# A nanobody against a bacterial Aha1-like domain

A phenylalanine on one strand of the target lay at the heart of this site, with the starting nanobody's CDR2 loop gathered around its ring. The target was a bacterial Activator of Hsp90 ATPase homologue 1/2-like C-terminal domain-containing protein. All structures and effects described here came from a prediction model, and real binding may differ.

Target sequence: MQNSIEIHALVASDTKKVWDYYTNPIHITKWNFADPSWHCPSAKVNLTKGGTYLARMEAKDGSFGFDFEAIFDEIKEFQFFSYTMTDQRKVTVTFLDNQSNTEVIVKFEPENENPIEMQKDGWQSILNNFKQYVETHS

Starting nanobody: EVQLVESGGGQVETGGSLRLSCQASGSASNGFAMAWFRQRPGKEREFVATIINIGGIKTYGSSVKGRFTISRDNAKSTVYLQMNSLKPEDTAVYYCYAVKNGVESWGQGTQVTVSS

Here is the predicted structure of the unmutated complex.
């Protein structure tokens, strides 16, 4: 994956929980938004090669939103997975077991519509929500 | 604090084109989303188009899909709405919208009038 942006989070939890919370639609709907005025009302995940990742993101007042859609390319349980978004850009999510913590590394190909730092900040905000969610829920 | 300045409204004949601009000042240029809404005569404000800072995702209201295009200038805090194949039903006040950290901002609106 060339020309990718990399973001990180150190999550104070074991890798099996971190993997489950990242890939399970029940949990995805609780953290998968970048701004407090938005929410993720639904998600569907078929966690196999060629399976669909779908998450609906909307303004909380329902006035507008969008679907995040991707197809999984490769999955190595508890270690990493990759997927391709509808505009053909690839994302890889890696889970590194660091004893009592898990480092989550997300690498994604940038698009040409938004400045690089804006893209990085948006993706990092979602990953920060994920970290907070995992660390505050059993 | 976010200030949004719209421009490009005016009168055009059916089938014509207009390009709206919205310049965001301050930290709004780094916000989560920018969007266009419109309010047609006697109607509630409705969604037109949005561009999201994650992945460059663009979505459109069903009545404008295929005719309108939202875009952003990478070097500027400016979002555009290219409106092609305009119809009398597109006559409305068009509003720029931005959101960052839970704070929503609206522009003053710009009038678009499409004559028969």
């Amino acid at each position: 994956m060339q020309n990718s942006i990399e973001i990180h989070a150190l999550v104070a939890s074991d890798t099996k929980k971190v993997w489950d919370y990242y890939t399970n639609p029940i949990h995805i709907t609780k953290w998968n938004f970048a701004d407090p005025s938005w929410h993720c009302p639904s998600a569907k995940v078929n966690l196999t090669k060629g399976g669909t990742y779908l998450a609906r993101m909307e303004a909380k007042d329902g006035s507008f939103g969008f679907d995040f859609e991707a197809i999984f390319d490769e999955i190595k349980e508890f270690q990493f997975f990759s997927y391709t978004m509808t505009d053909q850009r690839k994302v890889t999510v890696t889970f590194l077991d660091n004893q009592s913590n898990t480092e989550v590394i997300v690498k994604f190909e940038p698009e040409n519509e938004n400045p690089i730092e804006m893209q990085k900040d948006g993706w990092q905000s979602i990953l920060n929500n994920f970290k907070q969610y995992v660390e505050t829920h059993s | 604090e976010v200030q949004l300045v719209e421009s490009g409204g005016g009168q055009v004949e059916t089938g014509g084109s207009l390009r709206l601009s919205c310049q965001a000042s301050g930290s709004a240029s780094n916000g989560f989303a920018m969007a266009w809404f419109r309010q047609r005569p006697g109607k509630e404000r409705e969604f037109v188009a949005t561009i999201i800072n994650i992945g460059g995702i663009k979505t459109y209201g069903s009545s404008v899909k295929g005719r309108f295009t939202i875009s952003r200038d990478n070097a500027k805090s400016t979002v555009y709405l290219q409106m092609n194949s305009l119809k009398p039903e597109d006559t409305a006040v068009y509003y720029c919208y931005a959101v960052k950290n839970g704070v929503e901002s609206w522009g003053q609106g710009t009038q678009v009038t499409v004559s028969s």

Numbering runs sequentially along each chain and follows no antibody scheme. The central ring belonged to the target's Phe66, flanked by Phe64, a loop bearing Asp35 and Trp38, an acidic loop around Glu113, and a helical stretch from Met118 to Ile126. Each step altered the template, meaning the best design so far.

## CDR2 and the neighbouring loops

In the model, I57E rendered the binder less sticky toward the target. Ile57 in CDR2 had packed on the target's Phe66, whereas the glutamate variant found no reliable pose. A carboxylate probably made a poor partner for an aromatic ring in an already acidic neighbourhood.

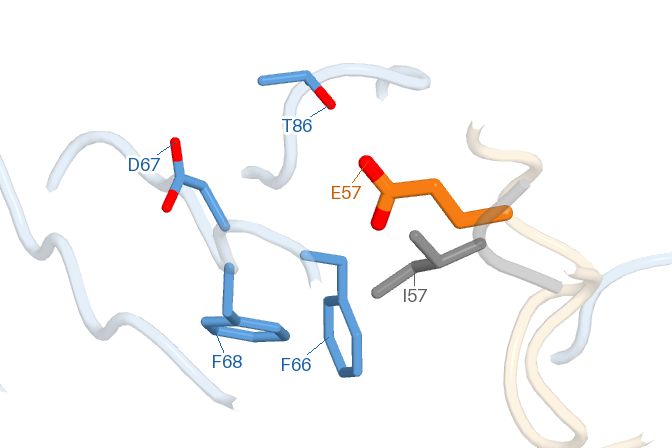
I57E, laid onto the template's pose near target Phe66, Asp67 and Phe68, with the old side chain gray, the new one orange and target residues blue. Throughout, dashed lines are the polar contacts of just the one model drawn; the text follows the consensus of the predictions, so the two can differ.

Given I52P and I57K, the variant was expected to fall far short of the template in binding. Ile52 in CDR2 had rested against the target's Trp38 and Phe66 and made a backbone hydrogen bond to Asn114. The variant could not be placed confidently. Proline may have distorted the loop, and lysine brought charge beside Phe66, but their effects could not be separated.

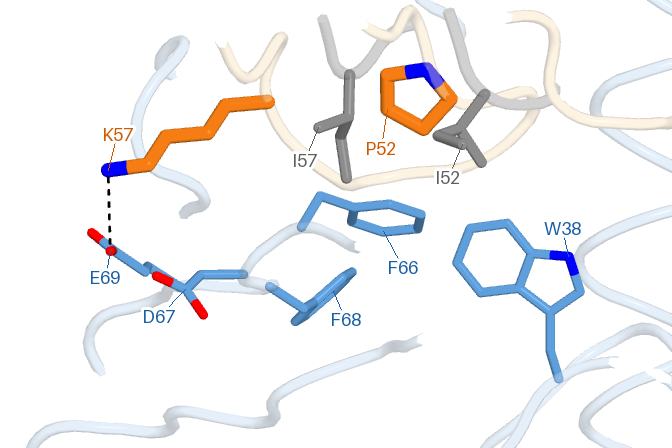
I52P and I57K with target Trp38, Phe66, Asp67 and Phe68.

When introduced into this binder, F32V was predicted to impair binding severely. Phe32 in CDR1 had packed on the target's Ala34, Asp35 and Trp38, and with valine no dependable complex emerged. The short, branched side chain presumably could not cover the same surface as the ring.

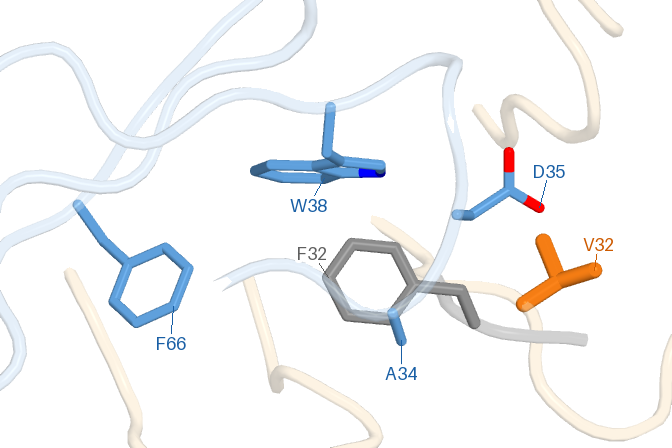
F32V with target Ala34, Asp35 and Trp38.

Together, F32I and I52Y made the modelled binder less sticky. Both original residues had touched the target's Trp38, and the variant's pose was uncertain. Moving a ring from one position to the other apparently did not preserve the fit, though neither replacement could be blamed alone.

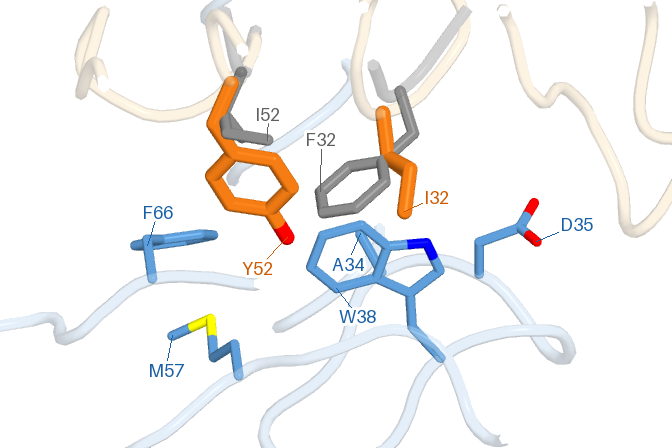
F32I and I52Y with target Ala34, Asp35, Trp38 and Phe66.

With I54R, expected binding fell well below the template's. Ile54 in CDR2 had occupied a hydrophobic pocket formed by the target's Met57, Phe66, Gly122, Trp123 and Ile126. The arginine variant had no trustworthy pose, plausibly because this pocket offered a long, charged side chain neither room nor compensation for lost water.

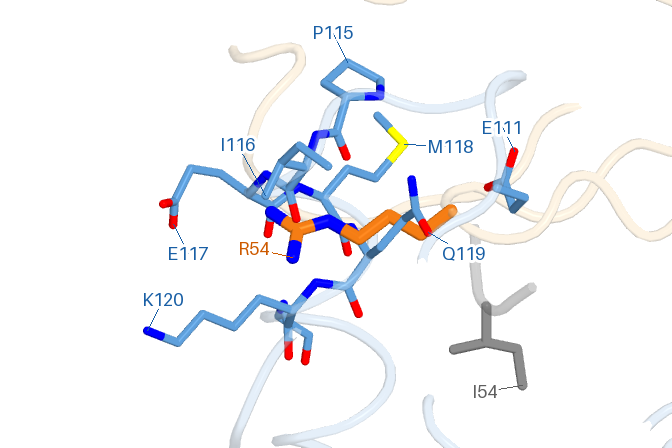
I54R, laid onto the template's pose, with target Glu111 and Pro115 through Asp121.

Introducing N53Y and G102K greatly weakened predicted binding. Asn53 in CDR2 had leaned on the target's Met118, while the backbone of Gly102 in CDR3 had hydrogen-bonded to Asp35. The model could not settle on a pose. Both replacements added bulk, and either might have crowded the interface.

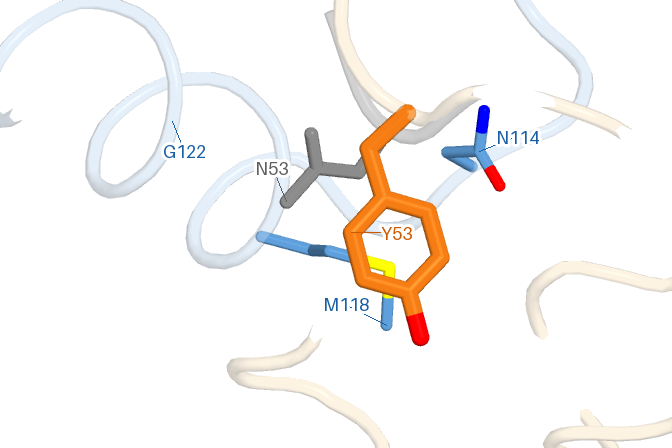
N53Y with target Asn114, Met118 and Gly122.

## Around the target's helical stretch

G31A rendered the binder stickier in the prediction. Gly31 in CDR1 had only grazed the target's Met118, and alanine made no consistent contact. Elsewhere, the binder's Ile54 lost touch with the target's Met57. The contacts did not explain the gain, although alanine may have steadied the loop next to Phe32. This variant became the template.

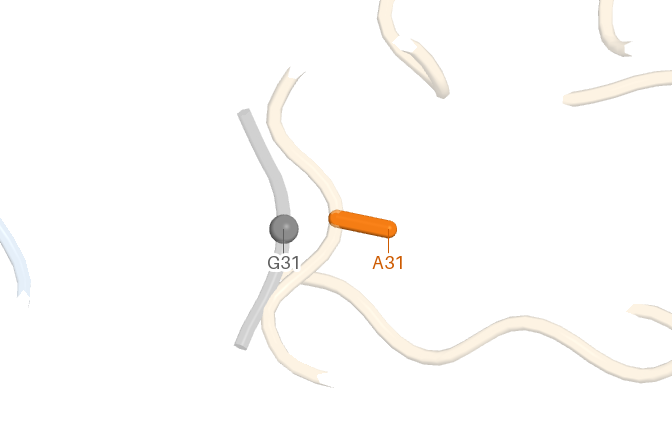
G31A, with no target residue near enough to be drawn.

Given I54V, the variant was expected to roughly equal the template. Valine kept the pocket contacts with the target's Gly122, Trp123 and Ile126 but lost one with Ala34, while the binder's Asn53 gained a hydrogen bond to the backbone of Met118. The pocket seemed to accept a smaller hydrophobic residue. Ile54 stayed.

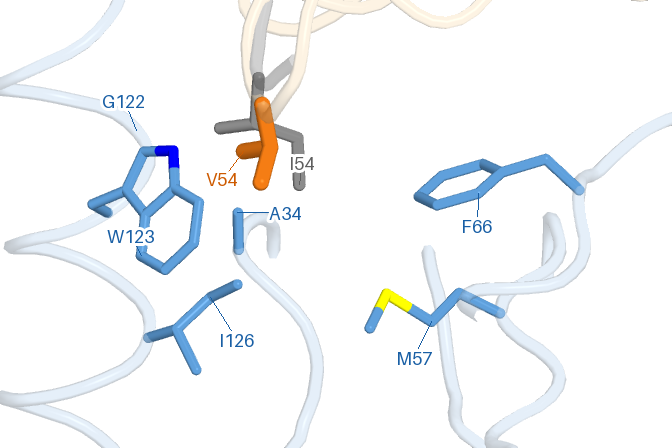
I54V with target Ala34, Gly122, Trp123 and Ile126.

When introduced together, N53S and I57T improved predicted binding. Ser53 still touched the target's Met118 and Thr57 still touched Phe66, while framework Arg72 gained packing against the target's Asn114. Smaller, uncharged side chains may have let CDR2 settle more comfortably, with threonine retaining isoleucine's branched shape. Neither could be credited alone, and both entered the template.

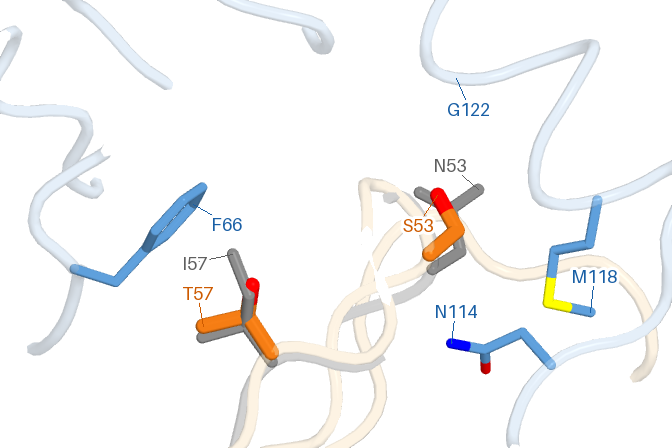
N53S and I57T with target Phe66, Asn114 and Met118.

S53P left the modelled binder about as sticky as before. Proline added contacts with the target's Asn114 and Gln119 to the one with Met118. However, the binder's Ile54 lost the target's Ile126, and Thr57 traded Phe66 for Glu113. Gains and losses perhaps cancelled, and Ser53 was retained.

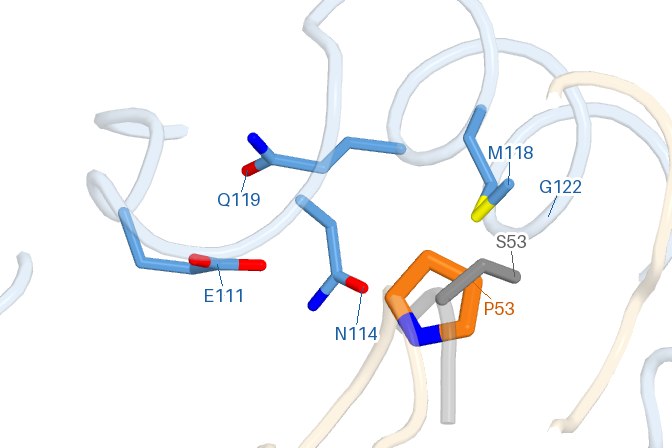
S53P with target Asn114, Met118 and Gln119.

With S29G, the variant was expected to bind much like the template. Either residue at this CDR1 position merely brushed the target's Met118, suggesting that the hydroxyl contributed little. The binder's Thr57 slipped off Phe66 without apparent cost. The replacement was not kept.

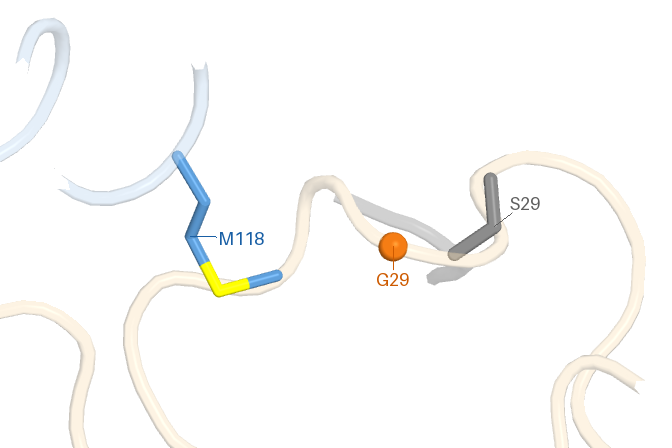
S29G with target Met118.

## CDR3, CDR1 and the Asp35 loop

Placed in this binder, G102I sharply impaired predicted binding. Isoleucine kept the backbone hydrogen bond to the target's Asp35 and added packing on Ser37, while the binder's Thr59 gained contact with Phe66. These contacts did not account for the loss. CDR3 may have needed a backbone shape that only glycine adopts easily, which would also fit the earlier variant containing G102K.

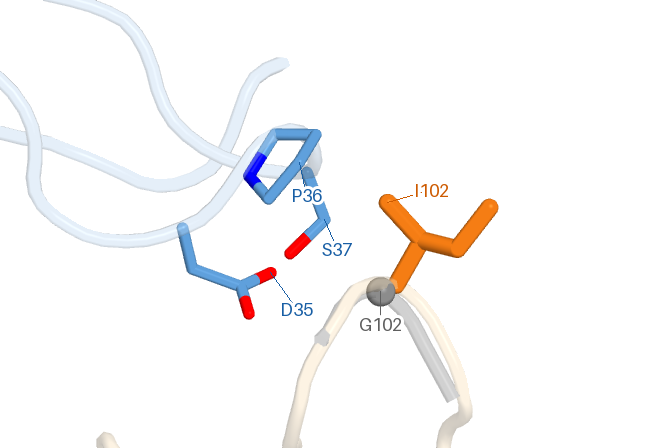
G102I with target Asp35, Pro36 and Ser37.

In the model, A31W made the binder neither more nor less sticky, or nearly so. Like alanine, tryptophan scarcely reached the target's Met118, although the binder's Asn30 now packed there. The large ring apparently found little surface to cover, and Ala31 remained.

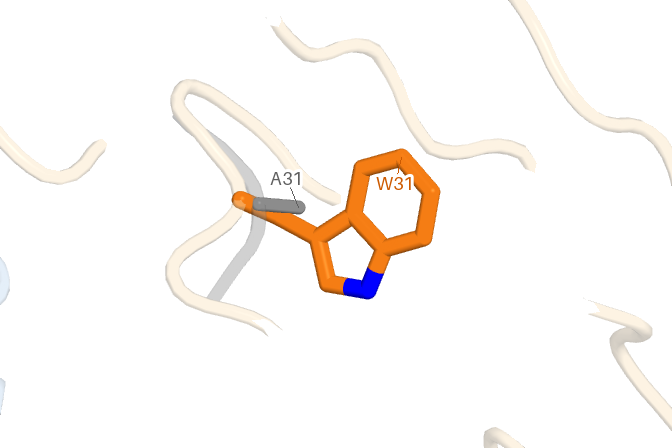
A31W, with no target residue within drawing range.

Given F32L and V99I, the variant was expected to trail the template by a wide margin. Phe32 had covered the target's Ala34, Asp35 and Trp38, whereas Val99 in CDR3 had only skimmed Asp35 and Ser37. No convincing pose emerged. Loss of the ring was the likelier cause in light of F32V, but V99I was never tested alone.

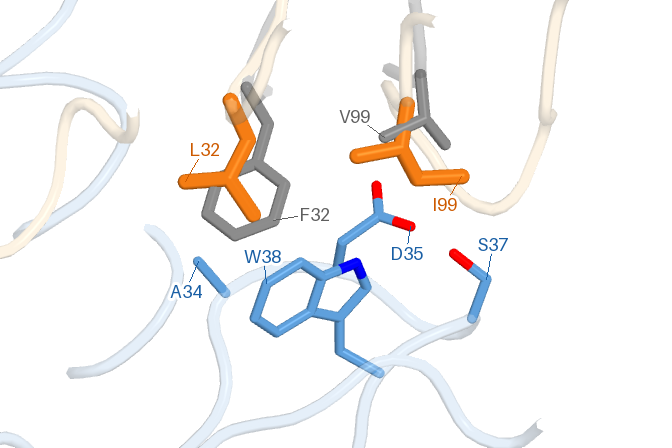
F32L and V99I with target Ala34, Asp35, Ser37 and Trp38.

## The Phe66 strand and Trp38

When introduced into CDR2, G56A was predicted to improve binding. Glycine's backbone hydrogen bond to the target's Glu111 gave way to alanine packing on Phe66, and the binder's Thr57 shifted from Phe66 to Glu113. A methyl group against the ring, perhaps with a stiffer loop, seemed worth more than the lost bond. Ala56 joined the template.

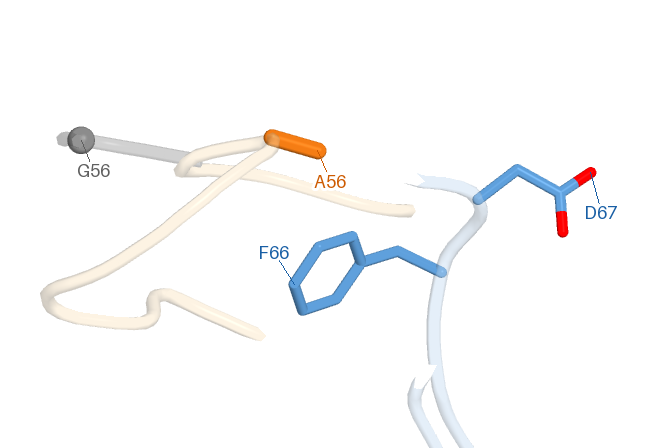
G56A, with the old binder laid onto the new pose, near target Phe66 and Asp67.

G55S left the binder's predicted stickiness essentially unchanged. Gly55 in CDR2 had made a backbone hydrogen bond to the target's Arg89; serine instead made one to Asn114 and packed on Phe66. The binder's Ala56 moved from Phe66 to Glu111, Ile54 lost Ile126, and Thr57 lost Glu113. The loop appeared simply to exchange partners, and Gly55 stayed.

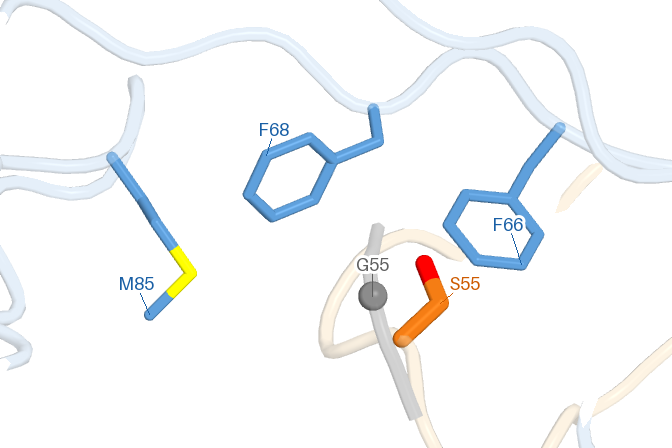
G55S with target Phe66, Phe68 and Met85.

With I52Y alone, the variant was expected to fall short of the template. Tyrosine preserved isoleucine's contacts with the target's Trp38, Phe66 and Asn114 and also reached Phe64. Yet the binder's Phe37, Ile54 and Arg72 lost packing on the target's Ser63, Ile126 and Glu113, respectively. The larger ring may have nudged the surfaces apart, so Ile52 was kept.

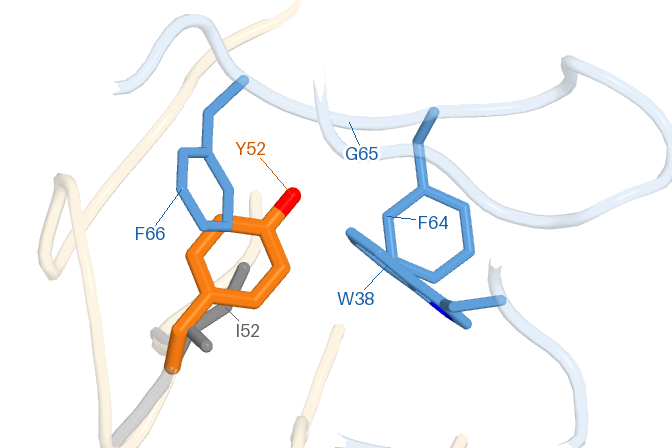
I52Y with target Trp38, Phe64, Gly65 and Phe66.

Introduced into CDR1, F32Y greatly impaired computed binding. Tyrosine left the target's Ala34, Asp35 and Trp38, packing instead on Asp121 and Gly122 and hydrogen-bonding to Ser125. Among other shifts, the binder's Ile52 lost Trp38, and its Glu104 came near the target's like-charged Asp61. The hydroxyl probably did not fit where phenylalanine had sat. The template stood.

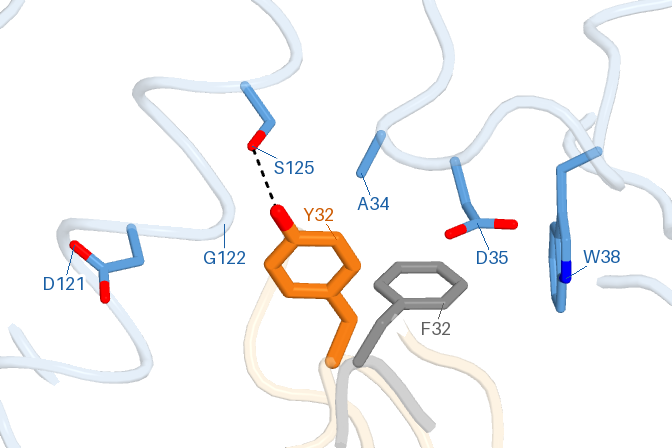
F32Y with target Ala34, Asp35, Trp38, Asp121, Gly122 and Ser125.

## The whole interface

The best design carried G31A, N53S, G56A and I57T. It had a confidently modelled interface and was predicted to bind far better than the starting nanobody.

Final nanobody: EVQLVESGGGQVETGGSLRLSCQASGSASNAFAMAWFRQRPGKEREFVATIISIGATKTYGSSVKGRFTISRDNAKSTVYLQMNSLKPEDTAVYYCYAVKNGVESWGQGTQVTVSS

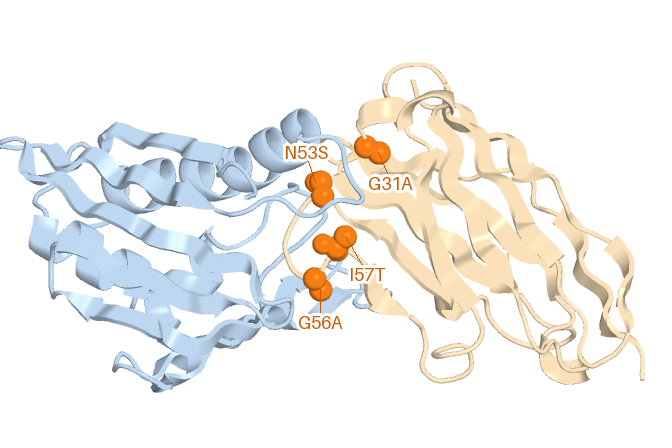
The final complex, with the target pale blue, the binder pale orange and the side chains that differ from the start as orange spheres.

The predictions favored a hydrophobic core in the binder: Phe32 against the target's Ala34, Asp35 and Trp38, Ile52 between Trp38 and Phe66, and isoleucine or valine at 54 in the pocket by Trp123. Around it they favored compact, uncharged residues, with alanine at 31, alanine at 56 against Phe66, and serine at 53 paired with threonine at 57. Glycine was preferred at 102, where its backbone and that of Asn101 held the target's Asp35.

The binder's Phe37, Phe47, Thr50 and Tyr97 covered the target's Phe64, while Lys58 formed a salt bridge with Glu113, and Arg72 and Asn74 hydrogen-bonded to the same loop. These positions were never varied, so their preferences remained untested.

The predictions disfavored every tested substitute for Phe32, tyrosine at 52, arginine at 54, glutamate at 57 and bulk at 102. Small changes that preserved the core fared best, and extra contacts alone were no guide to better predicted binding.